# Shaping an antibody interface against TusA

This site on the sulfurtransferase TusA poses a mixed chemical problem. Its helices and loops expose proline, methionine, cysteine, valine and leucine side chains next to charged aspartate, lysine and arginine. A binder has to cover the nonpolar surface while leaving the nearby polar groups with either a partner or access to water.

Target sequence: MSVVKPVLTVDVRGEMCPMPVLKTRQAITQINIGDVIEVLATDPASKSDLESWARKTGNKIVAVEEAETQAGVYRFLIQRLR

Starting antibody Fv: VH: EVQLVQSGAEVKKPGSSVKVSCKASGGTDNFYRISWVRQAPGQGLEWMGAIAPIFDLENYAQKFQGRVTITADESTSTAYMELSSLRSEDTAVYYCARMEPNQRFFQYWGQGTLVTVSS VL: NFMLTQPHSVSESPGKTVTISCTRSSGSIGSNVVQWYQQRPGSAPTTVIYEDNKRLSGVPDRFSGSIDSSSNSASLTISGLKTEDEADYYCQSFDTSLSSEVFGGGTKLTVL

Predicted structure:
Amino acid sequence: MSVVKPVLTVDVRGEMCPMPVLKTRQAITQINIGDVIEVLATDPASKSDLESWARKTGNKIVAVEEAETQAGVYRFLIQRLR
Amino acid sequence: EVQLVQSGAEVKKPGSSVKVSCKASGGTDNFYRISWVRQAPGQGLEWMGAIAPIFDLENYAQKFQGRVTITADESTSTAYMELSSLRSEDTAVYYCARMEPNQRFFQYWGQGTLVTVSS
Amino acid sequence: NFMLTQPHSVSESPGKTVTISCTRSSGSIGSNVVQWYQQRPGSAPTTVIYEDNKRLSGVPDRFSGSIDSSSNSASLTISGLKTEDEADYYCQSFDTSLSSEVFGGGTKLTVL
């Protein structure tokens, strides 16, 4: 999988816009700059929102992938840069 | 319960711009998403774009990219849609429509704003 | 990206059942939930079905929604048709590749 180890997992599977972005934003304030969080989501609209939010706020999406064992789950690794 | 009230009908010349407002009333937080949907006379619904105000995240249908700007003012609970370089084909009723948190459907619709573009 | 195709019009007699189709042109209809809206002349649309088959509060149970994977379509079914059901009906879903909401072309239901 990724060689980057997340310090926190934000599980927002089953939640829809805008809750995945809201909870990810809240979680990112709790980690150090340079740290990575893992976000698990299922809502396709929220996938698009998470990608746009990370770009707009200057945080880095390290990886976006669909989990092999749970079809329809998007796994984000997001590094806090700001 | 949310009510969406839009600004009044407008008559515009080709090449000009129009800015339509959509004011929400009713107790809500700012975690909603406002879309703009238009309907030309006798035609179907056409999604133009949306904004999620709390994150200042907007996206636009490809057809309108570069001509439409969607903004929100949380202090007044008002969203705006501005369409530039108007043509006669832009004559339509413009609706604002709102998705509440954790919803994938437009629960609340404004009454619509007729924009007429004529020479 | 995809389109949602609906028949332009359907008609049926009071008391009968009508089904309005909504066919997705590419990708699976099951990838994103489908909504249905009703629009009467001169009025804004209102939600009747959300998340494929859930009725909004206050919508009569003679309205139902379904998904057919084999035809890659969603359907709105109205049984026990009443003259007040005469309206335009639109399906809607989300296009992940374009980050866009997509409406079907709309169907005019006439109750004869």

All structures and effects on binding described here are computed predictions, not measurements. Numbering runs sequentially along each chain rather than following an antibody scheme. Each candidate makes one swap in the baseline, the best design up to that point.

## 1. Heavy-chain Asn102Trp

In CDR-H3, Asn102 hydrogen-bonds to the backbone of target Met16, and its own backbone bonds to that of target Cys17. The tryptophan candidate is predicted to bind more loosely than the baseline and is set aside. It has no reliable pose, but a bulky indole probably cannot reproduce asparagine's close polar fit against this loop.

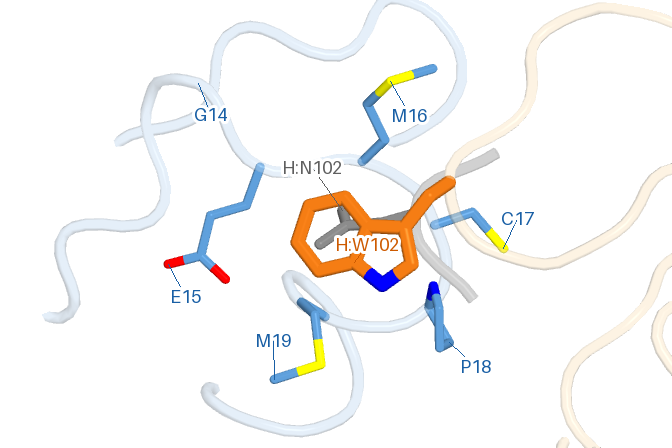
Heavy-chain Asn102Trp beside target residues Gly14 to Met19, with the old side chain gray, the new one orange and the target's residues blue. Each close-up shows one of several predicted models, with close polar atoms joined by dashes; only those that persist from model to model count as bonds in the text.

## 2. Heavy-chain Arg33Glu

Arg33 in CDR-H1 rests against target Cys17 and forms a salt bridge with target Asp49. Glutamate brings a predicted loss of affinity, so arginine stays. The new contacts are uncertain, although placing one carboxylate near another would plausibly cause repulsion.

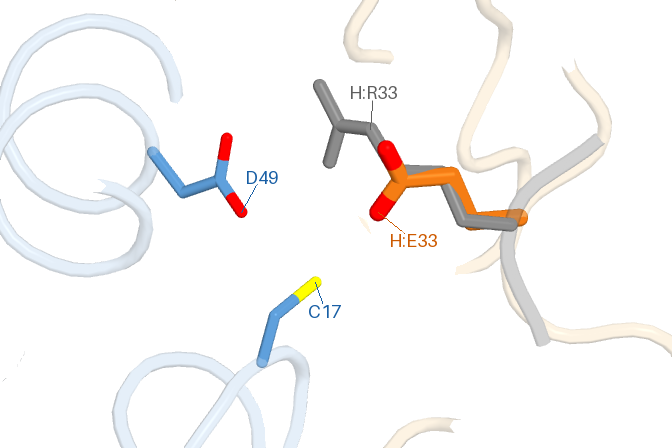
Heavy-chain Arg33Glu, overlaid on the baseline pose, with target Cys17 and Asp49.

## 3. Heavy-chain Phe31Leu

Phe31, also in CDR-H1, lies against target Leu22. If leucine replaces it, binding is expected to go down, and the baseline stands. No dependable pose emerges; in this setting, the smaller side chain may supply too little nonpolar contact.

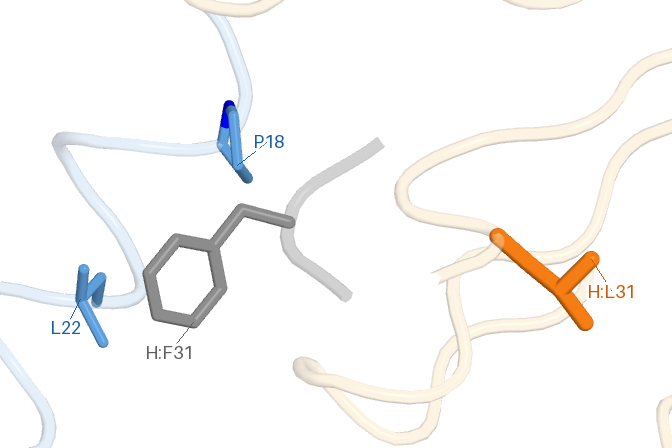
Heavy-chain Phe31Leu, overlaid on the baseline pose, with target Pro18 and Leu22.

## 4. Light-chain Phe94Tyr

Phe94 in CDR-L3 covers target Pro44 and Ala45. With tyrosine, predicted affinity is up, and the swap is carried forward. The ring touches the same two residues, so the contacts do not explain the gain. The added hydroxyl may suit the partly polar surroundings.

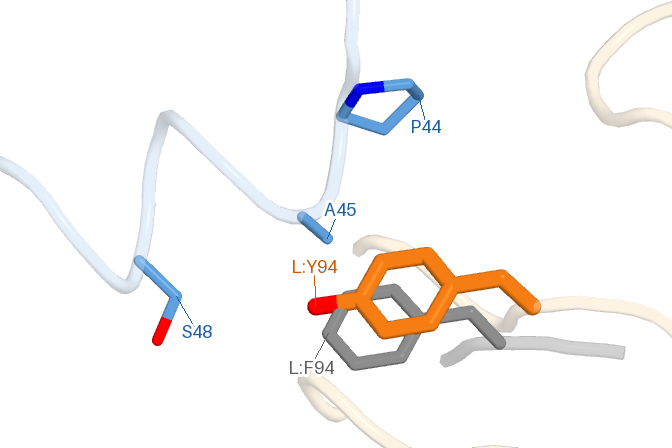
Light-chain Phe94Tyr with target Pro44, Ala45 and Ser48.

## 5. Light-chain Tyr94Ile

This swap replaces the ring over target Pro44 and Ala45 with a branched aliphatic group. The candidate is modelled as far looser than the baseline and is dropped. It cannot be placed with confidence, but isoleucine probably lacks the reach and flat face that this patch favors.

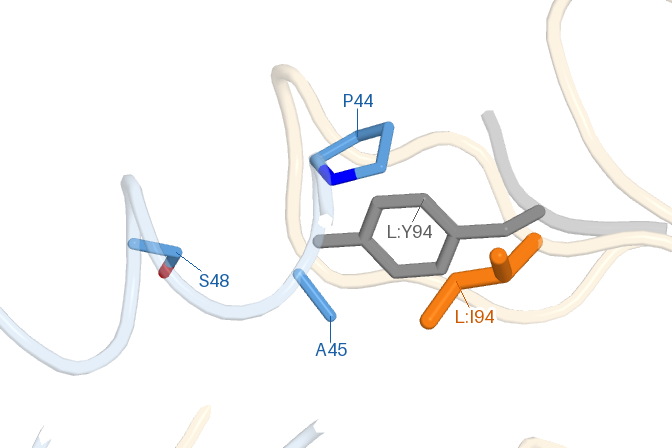
Light-chain Tyr94Ile, overlaid on the baseline pose, with target Pro44, Ala45 and Ser48.

## 6. Heavy-chain Ala52Ile

Ala52 in CDR-H2 makes no consistent contact with the target. Isoleucine gives a large predicted affinity gain and joins the baseline. It reaches target Cys17 and Pro18, probably filling space that a methyl group leaves empty. Heavy-chain Arg33 loses its salt bridge to target Asp49, which suggests that this pairing is dispensable.

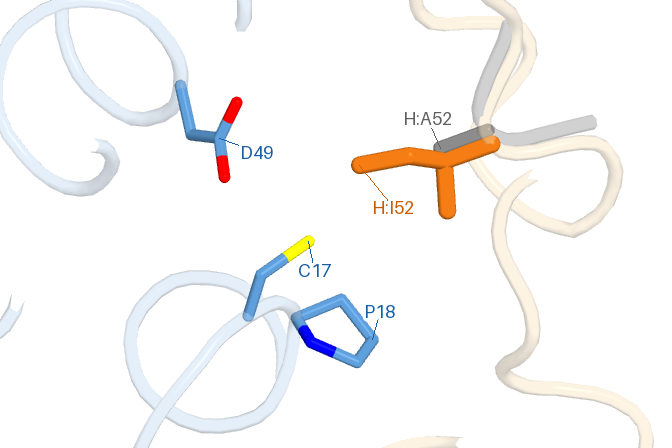
Heavy-chain Ala52Ile with target Cys17, Pro18 and Asp49.

## 7. Heavy-chain Phe55Val

Phe55 in CDR-H2 spans target Pro18, Val21, Leu22 and Arg25. If valine takes its place, binding is predicted to stay about level, so phenylalanine remains. Valine keeps only the Val21 and Leu22 contacts. Meanwhile, heavy-chain Ile54 meets target Leu22, and heavy-chain Leu57 trades target Lys56 for Asp49, so neighboring residues may compensate for the missing ring.

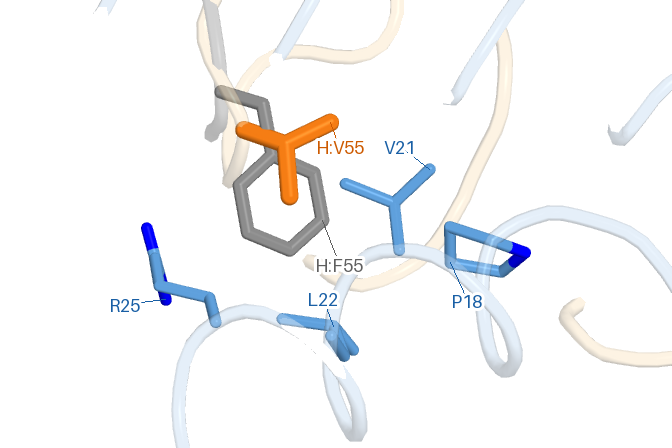
Heavy-chain Phe55Val with target Pro18, Val21, Leu22 and Arg25.

## 8. Heavy-chain Leu57Ile

In the current baseline, Leu57 of CDR-H2 touches target Val21, Ser52, Trp53 and Lys56. Computed affinity rises with isoleucine, and the swap is kept. The new residue holds the first three contacts and meets target Asp49 instead of Lys56. Since the two side chains are isomers, branching nearer the backbone probably fits this helical surface better.

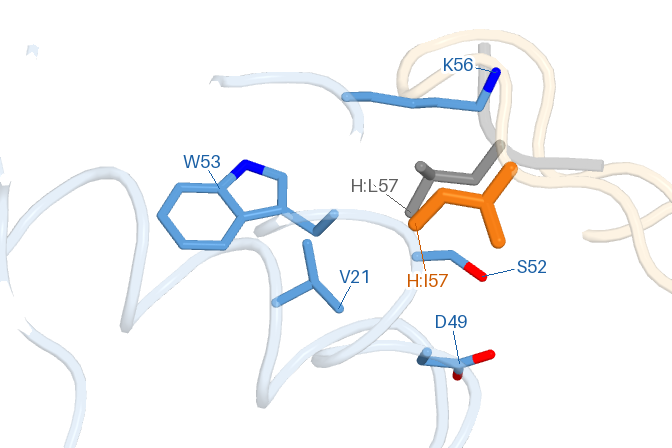
Heavy-chain Leu57Ile with target Val21, Asp49, Ser52, Trp53 and Lys56.

## 9. Heavy-chain Ile52Val

Ile52 sits against target Cys17 and Pro18, and valine is one carbon shorter. Predicted binding is about the same as for the baseline, which keeps isoleucine. Valine touches only Pro18, and heavy-chain Ile57 loses target Val21. A branched group that reaches the proline may provide most of the advantage over alanine.

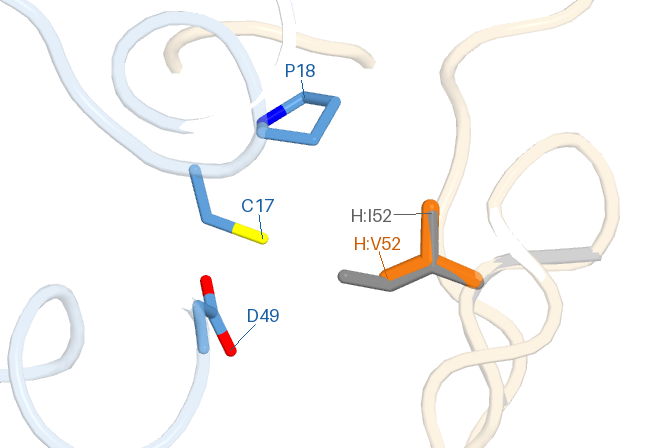
Heavy-chain Ile52Val with target Cys17, Pro18 and Asp49.

## 10. Light-chain Tyr94His

Here the tyrosine on target Pro44 and Ala45 becomes a smaller, more polar ring. The variant shows a large predicted affinity loss and is discarded. Histidine retains Ala45 but no longer covers Pro44, suggesting that aromatic character alone is not enough.

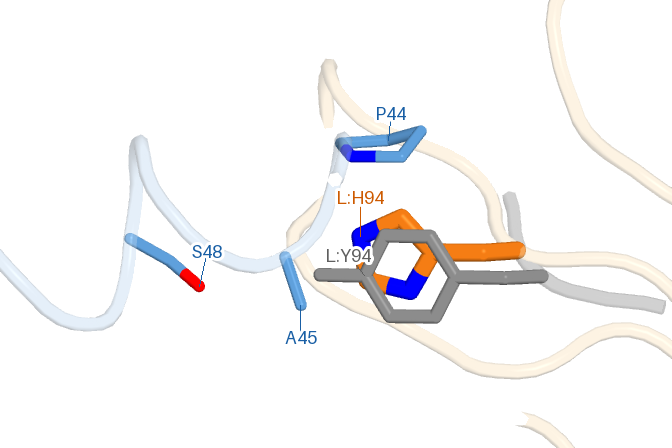
Light-chain Tyr94His with target Pro44, Ala45 and Ser48.

## 11. Heavy-chain Arg104Leu

Arg104 in CDR-H3 now contacts target Met16 and Pro44 and forms a salt bridge with target Asp43. If leucine is substituted, binding is expected to fall, so arginine is retained. Leucine touches only Met16, and light-chain Asn32 also loses target Pro44. Arginine's length and charge probably both help it span this region.

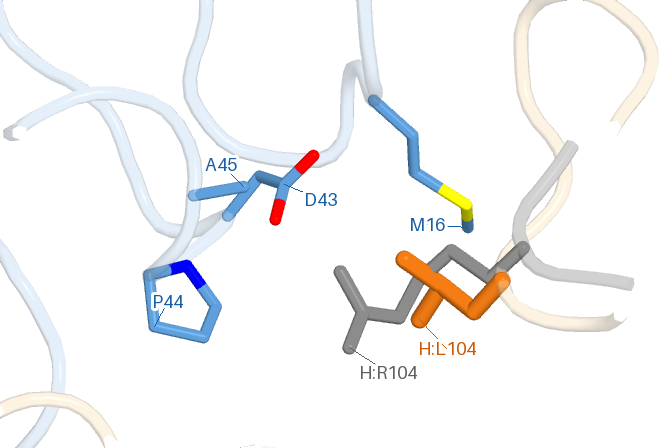
Heavy-chain Arg104Leu with target Met16, Asp43, Pro44 and Ala45.

## 12. Light-chain Tyr94Pro

Proline replaces the aromatic cover of target Pro44 and Ala45 with a compact ring tied to the backbone. Predicted affinity is sharply down, and tyrosine stays. Proline makes no lasting target contact, and light-chain Asn32 loses target Pro44. The patch is probably left exposed, and the loop may also change shape.

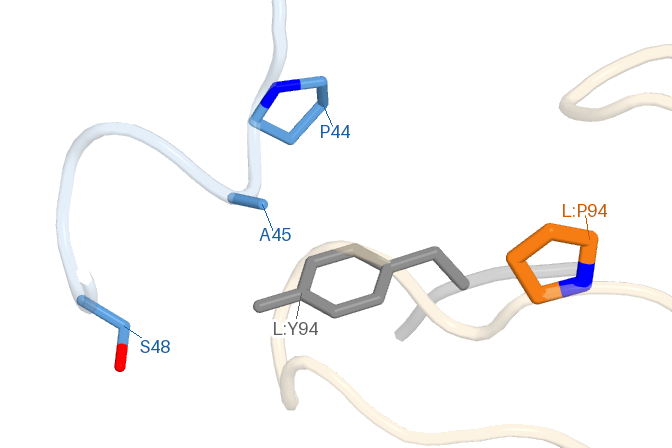
Light-chain Tyr94Pro with target Pro44, Ala45 and Ser48.

## 13. Heavy-chain Phe31Leu

The swap from candidate 3 returns on a baseline where Phe31 touches both target Pro18 and Leu22. This candidate is predicted to bind more tightly and becomes the baseline. Leucine keeps both partners, so the contacts do not explain the reversal. The swaps adopted in between may seat the interface so that leucine fits better, though none can be singled out.

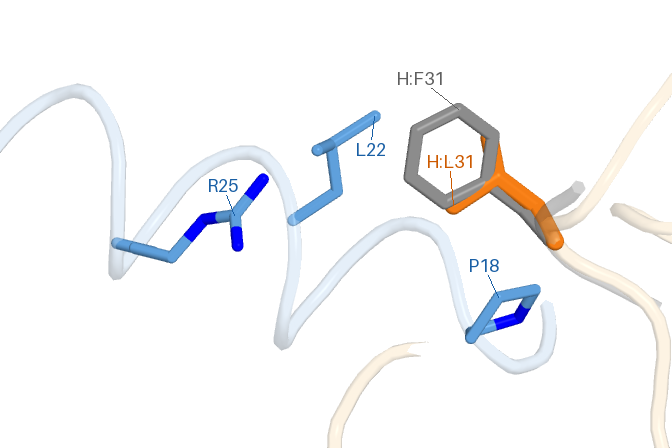
Heavy-chain Phe31Leu with target Pro18, Leu22 and Arg25.

## 14. Heavy-chain Arg33Tyr

At this stage, Arg33 touches target Cys17 and has no salt bridge. Tyrosine produces a large predicted affinity loss and is not adopted. No trustworthy pose is available. Since glutamate also fares poorly here, the position may need a long, flexible, positive side chain near target Asp49, even without a steady ion pair.

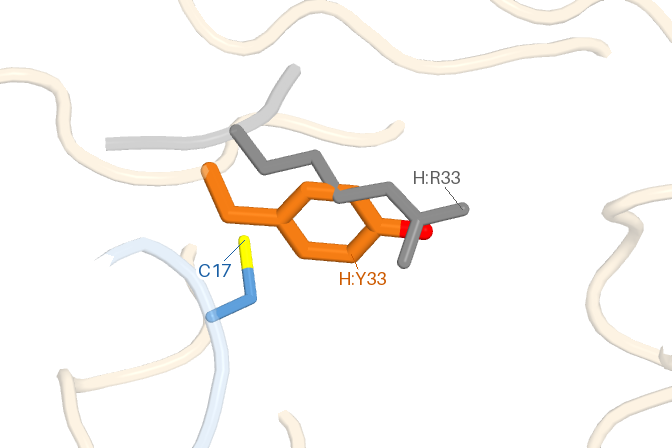
Heavy-chain Arg33Tyr with target Cys17.

## 15. Heavy-chain Asn102Gly

Asn102 still hydrogen-bonds to the backbone at target Met16 and Cys17. If its side chain is removed, modelled binding goes down, so the baseline is unchanged. Glycine keeps only the backbone bond to Cys17. Heavy-chain Leu31 also loses target Leu22, and heavy-chain Ile52 loses target Cys17.

Polar contacts appear elsewhere: heavy-chain Arg33, Glu58 and Asn59 pair with target Asp49, Ser52 and Ser48, respectively. These apparently fail to compensate, and asparagine may help hold the wider interface in register.

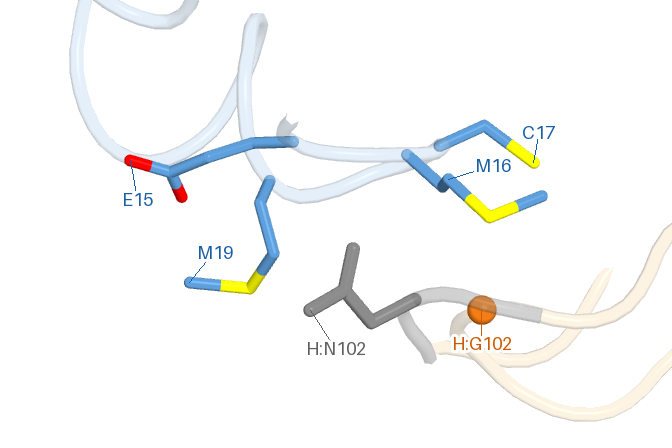
Heavy-chain Asn102Gly with target Glu15, Met16, Cys17 and Met19.

## 16. Heavy-chain Glu58Ala

Glu58 in CDR-H2 forms a salt bridge with target Lys56. Predicted affinity is essentially flat with alanine, and glutamate stays. Alanine only grazes target Ser52, while heavy-chain Asp56 settles against target Lys56. That contact may offset the loss, or the bridge may be worth little in competition with water.

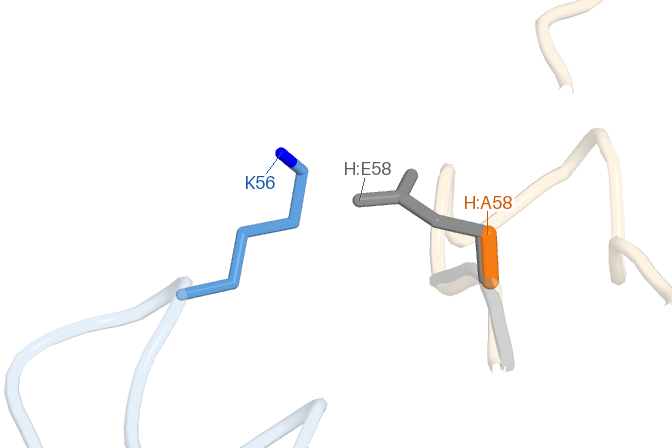
Heavy-chain Glu58Ala with target Lys56.

## 17. Heavy-chain Pro101Gln

Pro101 in CDR-H3 lightly brushes target Cys17, Pro18 and Met19. The glutamine candidate is predicted to bind much like the baseline and is not carried forward. Its contacts are equally marginal, suggesting a tolerant position. Heavy-chain Arg33 regains its salt bridge to target Asp49 without evident net benefit.

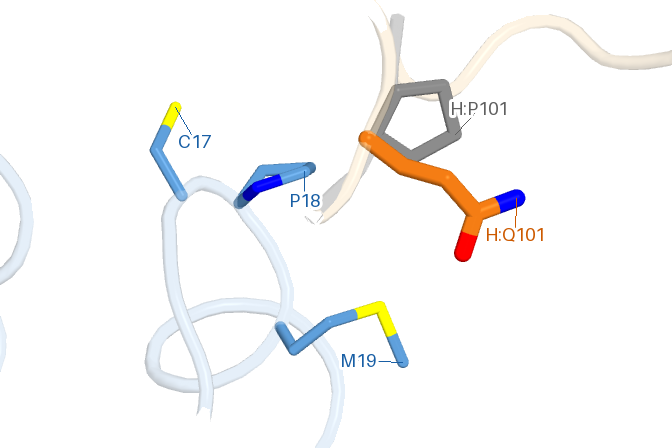
Heavy-chain Pro101Gln with target Cys17, Pro18 and Met19.

## The resulting design

Candidate 13 is the best overall, combining heavy-chain Phe31Leu/Ala52Ile/Leu57Ile with light-chain Phe94Tyr. It is predicted to bind far better than the starting antibody, and its interface is modelled with confidence.

Final sequence: VH: EVQLVQSGAEVKKPGSSVKVSCKASGGTDNLYRISWVRQAPGQGLEWMGAIIPIFDIENYAQKFQGRVTITADESTSTAYMELSSLRSEDTAVYYCARMEPNQRFFQYWGQGTLVTVSS VL: NFMLTQPHSVSESPGKTVTISCTRSSGSIGSNVVQWYQQRPGSAPTTVIYEDNKRLSGVPDRFSGSIDSSSNSASLTISGLKTEDEADYYCQSYDTSLSSEVFGGGTKLTVL

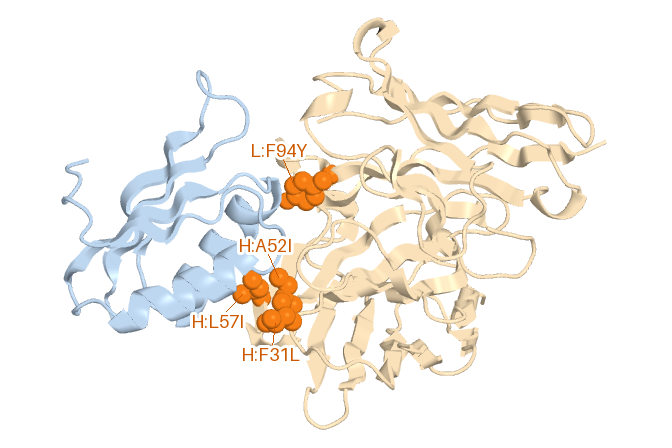
The whole final complex, with TusA pale blue, the antibody pale orange and the side chains that differ from the start as orange spheres.

## What TusA wants from a binder

The predictions favor well-fitted nonpolar side chains over target Cys17, Pro18, Val21, Leu22 and Trp53. On the heavy chain, that means isoleucine or valine at 52, isoleucine at 57 and, with the other adopted swaps present, leucine at 31. Target Pro44 and Ala45 favor a six-membered aromatic ring at light-chain 94, preferably tyrosine.

The favored polar residues are heavy-chain Asn102 against the target backbone and heavy-chain Arg33 and Arg104 near the target's aspartates. Heavy-chain positions 55, 58 and 101 each tolerate the one alternative tried, and an extra salt bridge does not reliably improve predicted binding.

The predictions argue against isoleucine, histidine or proline at light-chain 94. On the heavy chain, they disfavor glutamate or tyrosine at 33, tryptophan or glycine at 102, and leucine at 104.